Designing a nanobody against the AbiEii toxin

The target is the bacterial nucleotidyl transferase AbiEii toxin, of a type IV toxin-antitoxin system.

Target sequence: MHNTIDARIVFGFRGETHSPTATIDLDQLMESGDESPDLHRLLARLNQIDTYSYLYEVMEATPIEFSTPRGLAIECLSDGHFDLQKFIQLWQQQPEFAALHKIAKEHLAIDDLAQHPNIHAALRAAFDAGKQAND

Starting nanobody, numbered sequentially along the chain: EVQLVESGGGLVQAGGSLRLSCAASGSISSKYTAGWYRQAPGKQRVVVASIFPDGDLDYSNSVKGRFTISRDNAKNTVYLQMNSLKPEDTAVYYCWLRQLGEEHYWGQGTQVTVSS

Computed backbone of the complex, before any changes:
């Protein structure tokens, strides 16, 4: 599942309205290894905004407006506020689930692995055994 | 760690004036950007005034010409002079400090209520 969320900051600086916007690739963000990702800095980089500028000082003081969550992010967005820590926790638990869900669908014709906990446990045990064998 | 305490809020008639103060627990040298933002009920916070390390200023269009930000580094205090107040200015006002590349420090806020 591809995890994304749309982000926008709308703020004024020197009489002009600025609205830097991006679709954030949350999988790429998690894979970067940063345990406390700074979404303001990310949005600035994606919009070619210098984080040492006075414009960025005002941008950083302004809340990010989130919308259009996809994947796990759907469960983490409430009333315009994205719970990044909840997303991190869900994402860290998901990599094996996503792989096992694909295997169950392709080989067992199971569309919803969560409804089959015994099969899920067996697939997870096999997956973990395969990781340790690492040939 | 810098702690910030806002004061000077209150109830005022439309057209009136208030002066907000923000006292810092540590030195607020010219290295810091200082500012004020406000949050009206049910709305996201908005930056209304900023003073940058070189003394440059910025105001939102909604307050430009009516509000003046200043700071007194000897007193470790940031001010917001608010003139010609309107009911739309009703909000909790927060000061904030930021040294470039660091997180913001902000206070508990002070309520400003402008009656019509």
């Amino acid at each position: 599942m591809h995890n994304t969320i749309d982000a926008r900051i709308v703020f004024g600086f020197r009489g002009e309205t600025h609205s830097p916007t991006a679709t954030i690739d949350l999988d790429q963000l998690m894979e970067s290894g940063d345990e406390s990702p700074d979404l303001h800095r990310l949005l600035a980089r994606l919009n070619q905004i210098d984080t040492y500028s006075y414009l960025y000082e005002v941008m950083e003081a302004t809340p990010i407006e989130f919308s259009t969550p996809r994947g796990l992010a759907i469960e983490c967005l409430s009333d315009g506020h994205f719970d990044l820590q909840k997303f991190i926790q869900l994402w860290q638990q998901q990599p094996e689930f996503a792989a096992l869900h694909k295997i169950a669908k392709e080989h067992l014709a199971i569309d919803d692995l969560a409804q089959h906990p015994n099969i899920h446990a067996a697939l997870r045990a096999a997956f973990d055994a395969g990781k340790q064998a690492n040939d | 760690e810098v702690q910030l305490v806002e004061s000077g809020g209150g109830l005022v008639q439309a057209g009136g004036s208030l002066r907000l103060s923000c006292a810092a627990s540590g030195s607020i040298s010219s290295k810091y950007t200082a500012g004020w933002y406000r949050q009206a009920p049910g709305k996201q916070r908005v930056v209304v005034a900023s003073i940058f390390p070189d003394g440059d200023l910025d105001y939102s269009n909604s307050v430009k010409g009516r509000f003046t930000i200043s700071r007194d580094n000897a007193k470790n205090t940031v001010y917001l002079q608010m003139n010609s107040l309107k009911p739309e200015d009703t909000a909790v006002y927060y000061c904030w400090l930021r040294q470039l590349g660091e997180e913001h420090y902000w206070g508990q806020g002070t309520q400003v209520t402008v009656s019509s």

All structures and effects on binding described here are computed, not measured.

Trial 1. The mutation F52Y adds a hydroxyl to the nanobody's Phe52, a CDR2 residue that rests against target Phe13 and Tyr54. Predicted affinity is much lower, and the starting design remains the parent. No reliable binding pose emerges. The site may have no room or polar partner for the hydroxyl.

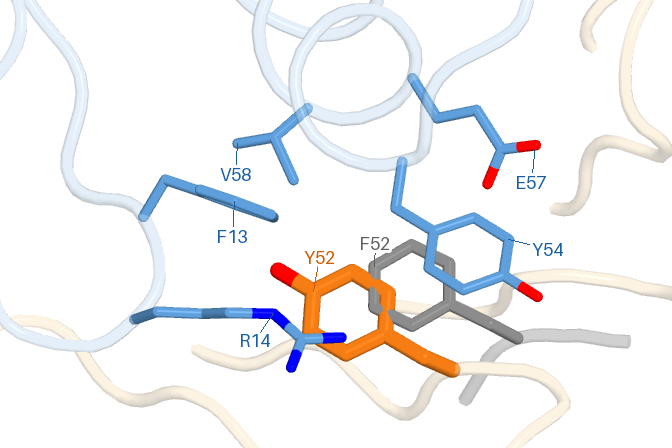
F52Y near target Phe13, Tyr54 and Val58, with the old side chain in gray, the new one in orange and target residues in blue. These views use one predicted model apiece and draw its polar contacts as dashes; the discussion ignores those that don't recur across predictions.

Trial 2. T33N alters CDR1, where Thr33 lies against target Glu57. The mutation is predicted to destabilize the complex strongly and is dropped. The variant cannot be placed with confidence; perhaps the branched threonine fits here in a way the more polar asparagine cannot.

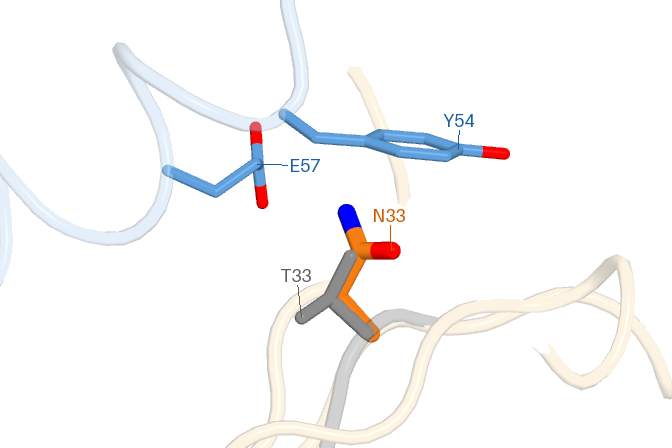
T33N, laid onto the parent's pose, beside target Tyr54 and Glu57.

Trial 3. D58L replaces a CDR2 aspartate that touches target Phe13 and Arg14 and hydrogen-bonds to the Arg14 backbone. Predicted affinity is far lower, so the parent stays. The pose is uncertain, but leucine is similar in shape and cannot form a side-chain hydrogen bond, suggesting that polarity matters here.

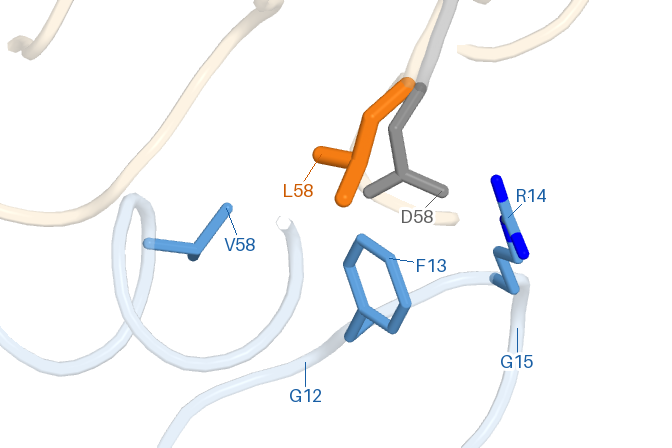
D58L, laid onto the parent's pose, near target Phe13, Arg14 and Gly15.

Trial 4. F52L+D54S changes two CDR2 residues. Phe52 contacts target Phe13 and Tyr54, while Asp54 leans on that same tyrosine and hydrogen-bonds to it. The pair is predicted to destabilize the complex greatly and is discarded. No dependable pose results. Both side chains shrink, possibly leaving the tyrosine poorly covered, but their effects cannot be separated here.

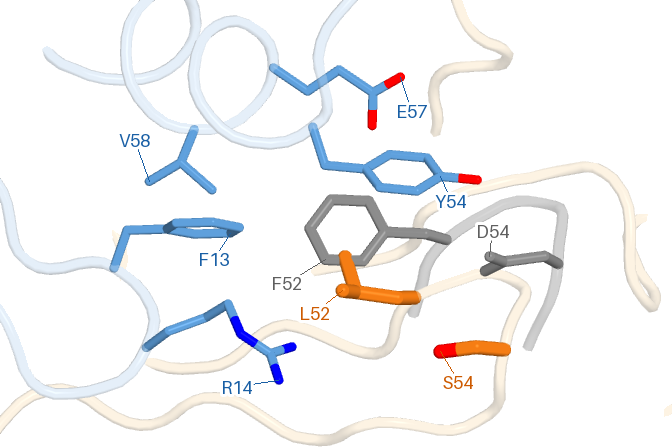
F52L+D54S with target Phe13, Arg14 and Tyr54.

Trial 5. D58E+H104R lengthens Asp58, which bonds to the target's Arg14 backbone, and replaces CDR3 His104, which hydrogen-bonds to target Glu60 and touches Glu60 and Ala61. The parent is kept, as predicted affinity is much lower. The variant has no trustworthy pose. Either longer side chain could overshoot its partner.

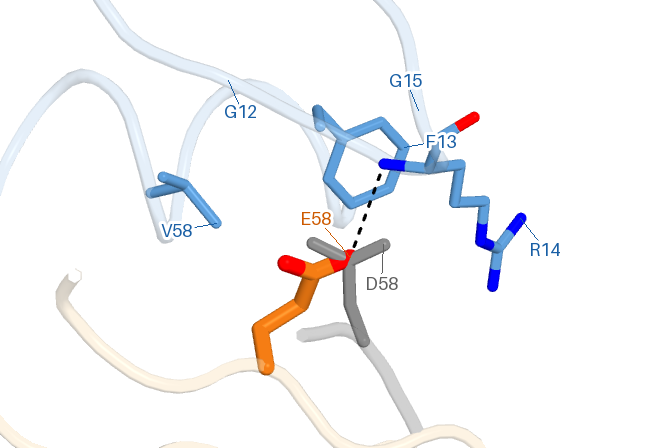
The D58E mutation near target Phe13, Arg14 and Gly15.

Trial 6. D54N+D56S removes two negative charges from CDR2. Asp54 contacts and hydrogen-bonds to target Tyr54, and Asp56 forms a salt bridge with target Arg14. Predicted affinity is higher, and this variant becomes the parent. Asn54 still lies against the tyrosine and bonds to it through the nanobody backbone. Ser56 only grazes target Arg14 and Tyr54, while Phe52 gains contact with target Val58. Neutral residues may be easier to bury against this acidic target, though neither mutation can be credited alone.

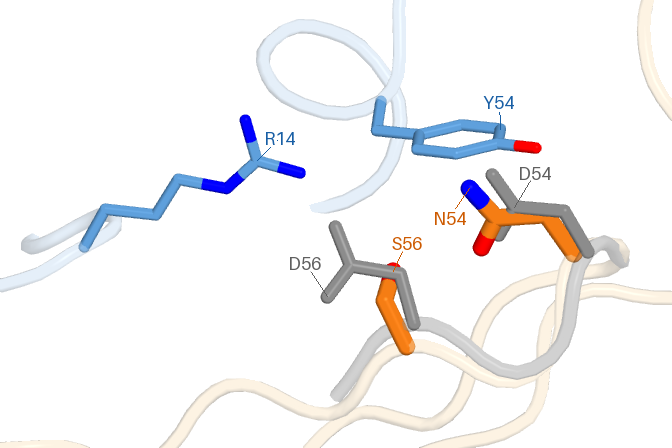
D54N+D56S beside target Arg14 and Tyr54.

Trial 7. S50Y puts a large ring in place of Ser50, a CDR2 residue that just brushes target Val58. This is predicted to destabilize the complex severely and is not kept. No convincing pose is found. The space around the serine is probably too small for tyrosine.

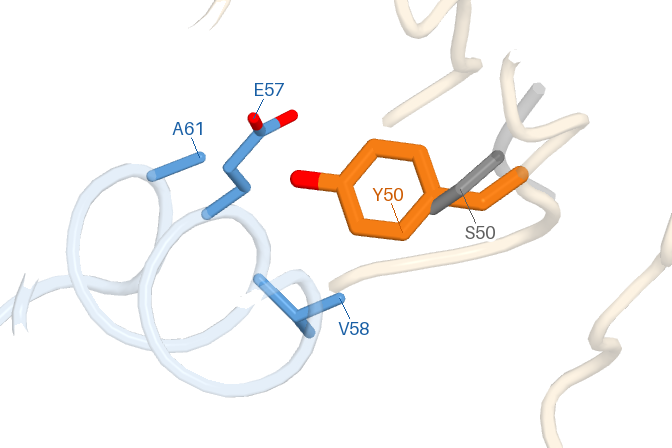
S50Y near target Glu57, Val58 and Ala61.

Trial 8. R98H shortens a CDR3 arginine that lies against target Glu57 and Glu60 and forms salt bridges with both, but also sits near the positive target Arg41. The mutation is predicted to stabilize the complex and joins the parent. His98 touches Glu57 and hydrogen-bonds to it. Elsewhere, framework Asn61 gains contact with target Gly15 and a hydrogen bond to its backbone, Trp96 reaches target Glu57, and Val47 loses target Ala61. Relief of the repulsion from Arg41, together with these shifts, may outweigh the lost salt bridges.

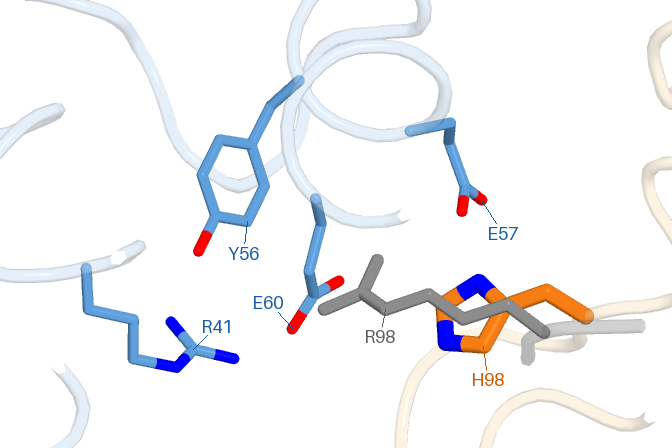
R98H among target Arg41, Tyr56, Glu57 and Glu60.

Trial 9. F52Y+D58I changes Phe52, now touching target Phe13, Tyr54 and Val58, along with Asp58, the partner of the target's Arg14 backbone. Predicted affinity is far lower, and the pair is set aside. The pose is unresolved. F52Y was already unfavorable alone, and isoleucine cannot supply the aspartate's hydrogen bond, so both may contribute.

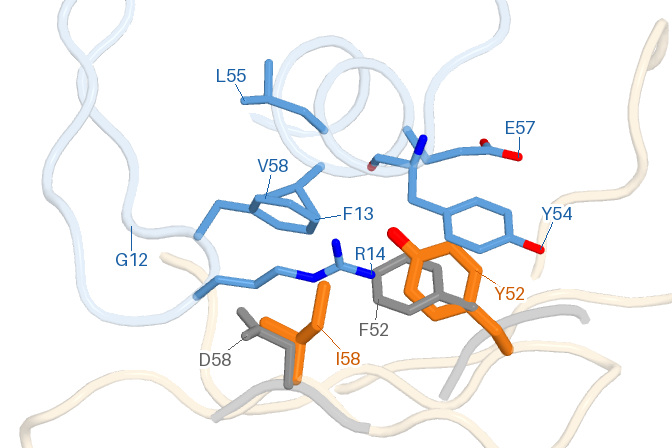
F52Y+D58I, laid onto the parent's pose, with target Phe13, Arg14, Tyr54 and Val58.

Trial 10. N54Y+D58Y places tyrosines at Asn54, which sits against target Tyr54, and at Asp58, which meets target Phe13 and Arg14. A strong destabilization of the complex is predicted, leaving the parent unchanged. The variant finds no credible pose. The bulky rings may crowd CDR2 away from the target, but the trial cannot say which matters more.

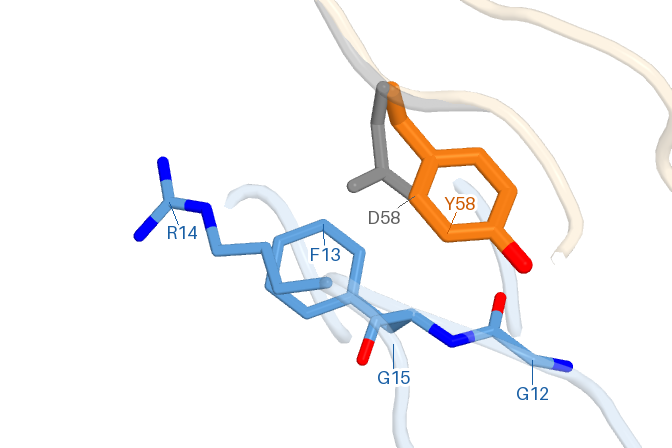
The D58Y mutation, laid onto the parent's pose, near target Phe13 and Arg14.

Trial 11. D58E, now on its own, keeps the charge of the residue bonded to the target's Arg14 backbone and adds a methylene. Predicted affinity is much lower, so Asp58 stays. There is no reliable pose. Charge alone appears insufficient, and the carboxylate probably needs aspartate's exact reach. This mutation could also account for the result of trial 5.

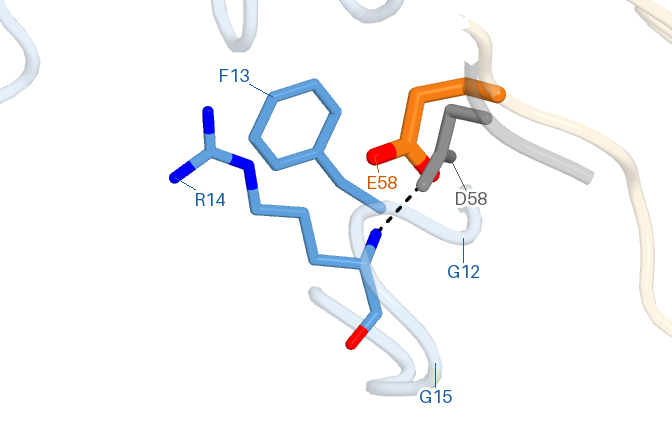
D58E beside target Gly12, Phe13, Arg14 and Gly15.

Trial 12. F52L by itself exchanges the ring that meets target Phe13, Tyr54 and Val58 for a smaller aliphatic group. It is predicted to destabilize the complex greatly and is dropped. The binding geometry is uncertain. Taken with the tyrosine result, this suggests that the site wants a flat, wholly nonpolar ring.

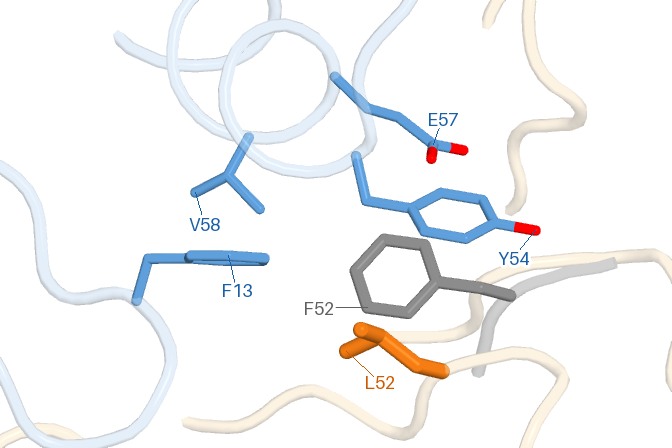
F52L with target Phe13, Tyr54 and Val58.

Trial 13. D58T offers a hydroxyl in place of the carboxylate that lies by target Phe13 and bonds to the Arg14 backbone. The parent stands, because predicted affinity is far lower. No clear pose emerges. Threonine can form hydrogen bonds, but it is neutral and may be too short to make this one.

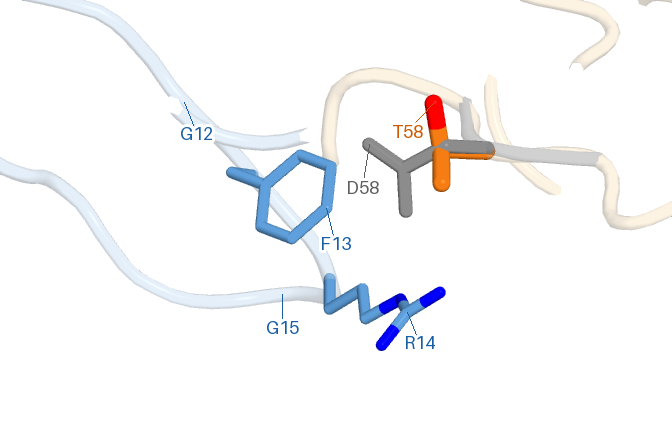
D58T, laid onto the parent's pose, near target Phe13 and Arg14.

Trial 14. H104T removes the CDR3 ring that touches target Glu60 and Ala61 and hydrogen-bonds to Glu60. The mutation is predicted to destabilize the complex strongly and is not carried forward. Thr104 keeps a hydrogen bond to Glu60 but loses the packing. In the framework, Tyr37 loses target Ala61, and Arg45 and Asn61 lose their bonds to the target backbone at Ala61 and Gly15, respectively. New contacts, from Val47 to target Ala61 and His98 to target Glu60, do not compensate. The ring may help seat the whole nanobody.

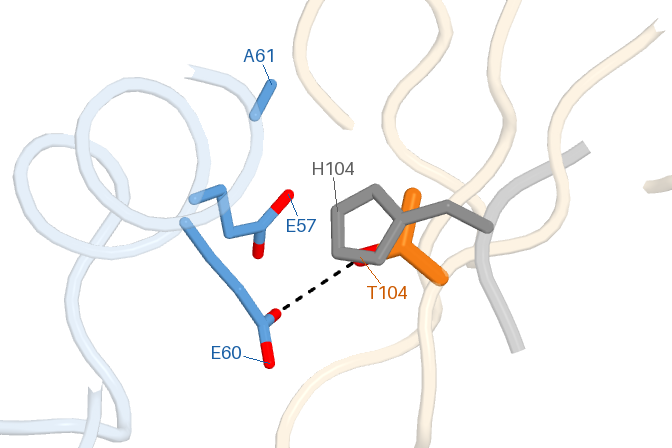
H104T beside target Glu57, Glu60 and Ala61.

Trial 15. D58V puts a small, branched hydrophobic residue where Asp58 meets target Phe13 and Arg14. Predicted affinity is much lower, and the aspartate is retained. The pose cannot be trusted. As with leucine, loss of the hydrogen bond to the target backbone is a likely cause.

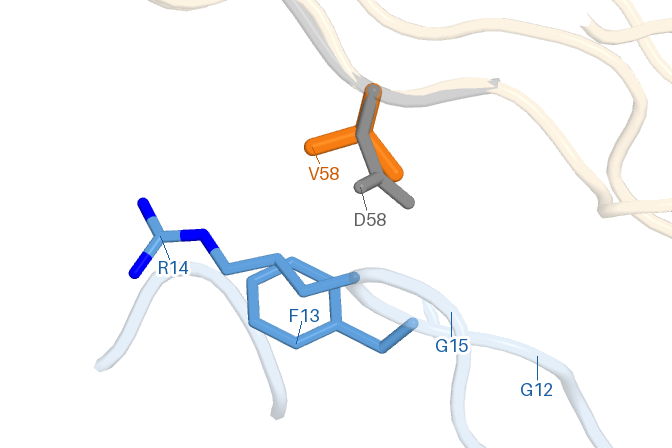
D58V, laid onto the parent's pose, near target Phe13, Arg14 and Gly15.

Trial 16. W96H shrinks a CDR3 tryptophan that rests against target Glu57 and Ala61. Predicted affinity is higher, and the mutation is kept. His96 touches only Ala61, and His104 loses its own contact with that residue. These contacts do not explain the gain, although a smaller, more polar ring may suit the acidic surroundings.

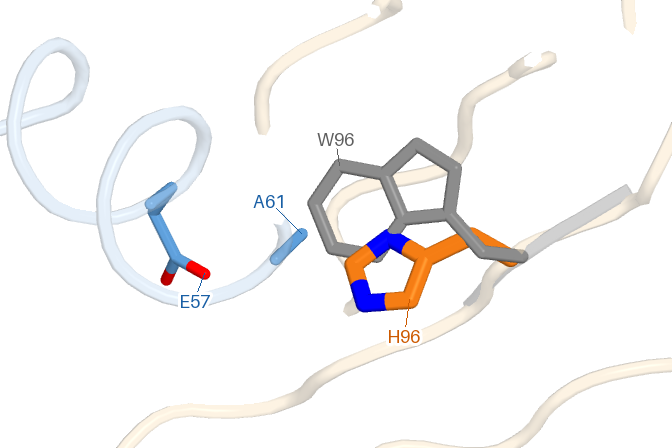
W96H beside target Glu57 and Ala61.

The best design carries D54N+D56S+R98H+W96H, and its predicted affinity is much higher than that of the starting nanobody.

Final sequence: EVQLVESGGGLVQAGGSLRLSCAASGSISSKYTAGWYRQAPGKQRVVVASIFPNGSLDYSNSVKGRFTISRDNAKNTVYLQMNSLKPEDTAVYYCHLHQLGEEHYWGQGTQVTVSS

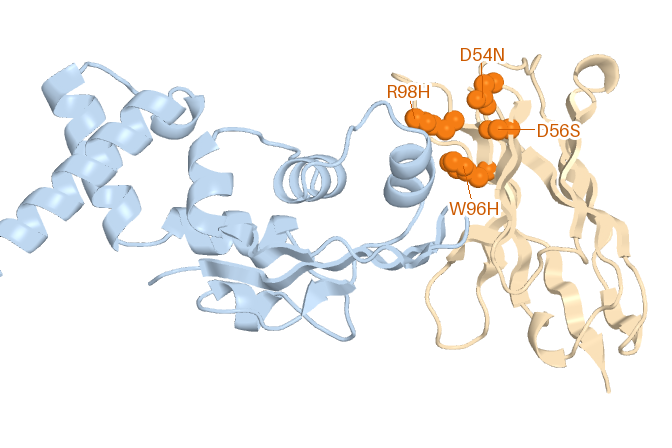
The final complex, with the target in pale blue, the nanobody in pale orange and the side chains that differ from the start as orange spheres.

The predictions favor a binder with two closely fitted residues in CDR2. Phe52 supplies a nonpolar aromatic ring for target Phe13, Tyr54 and Val58, and Asp58 supplies a short acidic side chain for the target's Arg14 backbone. Even conservative replacements at these positions are predicted to be very costly. Nearby, the neutral pair Asn54 and Ser56 is preferred to two aspartates, and in the final model Ser56 hydrogen-bonds to target Arg14.

Along the target's acidic helix, the predictions favor histidines in CDR3: His96 against Ala61, His98 bonded to Glu57 and His104 bonded to Glu60. Thr33 also contacts target Glu57, while framework Arg45 and Asn61 hold the target backbone at Ala61 and Gly15. The changes to avoid are a bulky ring at nanobody position 50, asparagine at 33 and threonine at 104. Salt bridges need not be preserved for their own sake, particularly when they bring a positive charge close to target Arg41.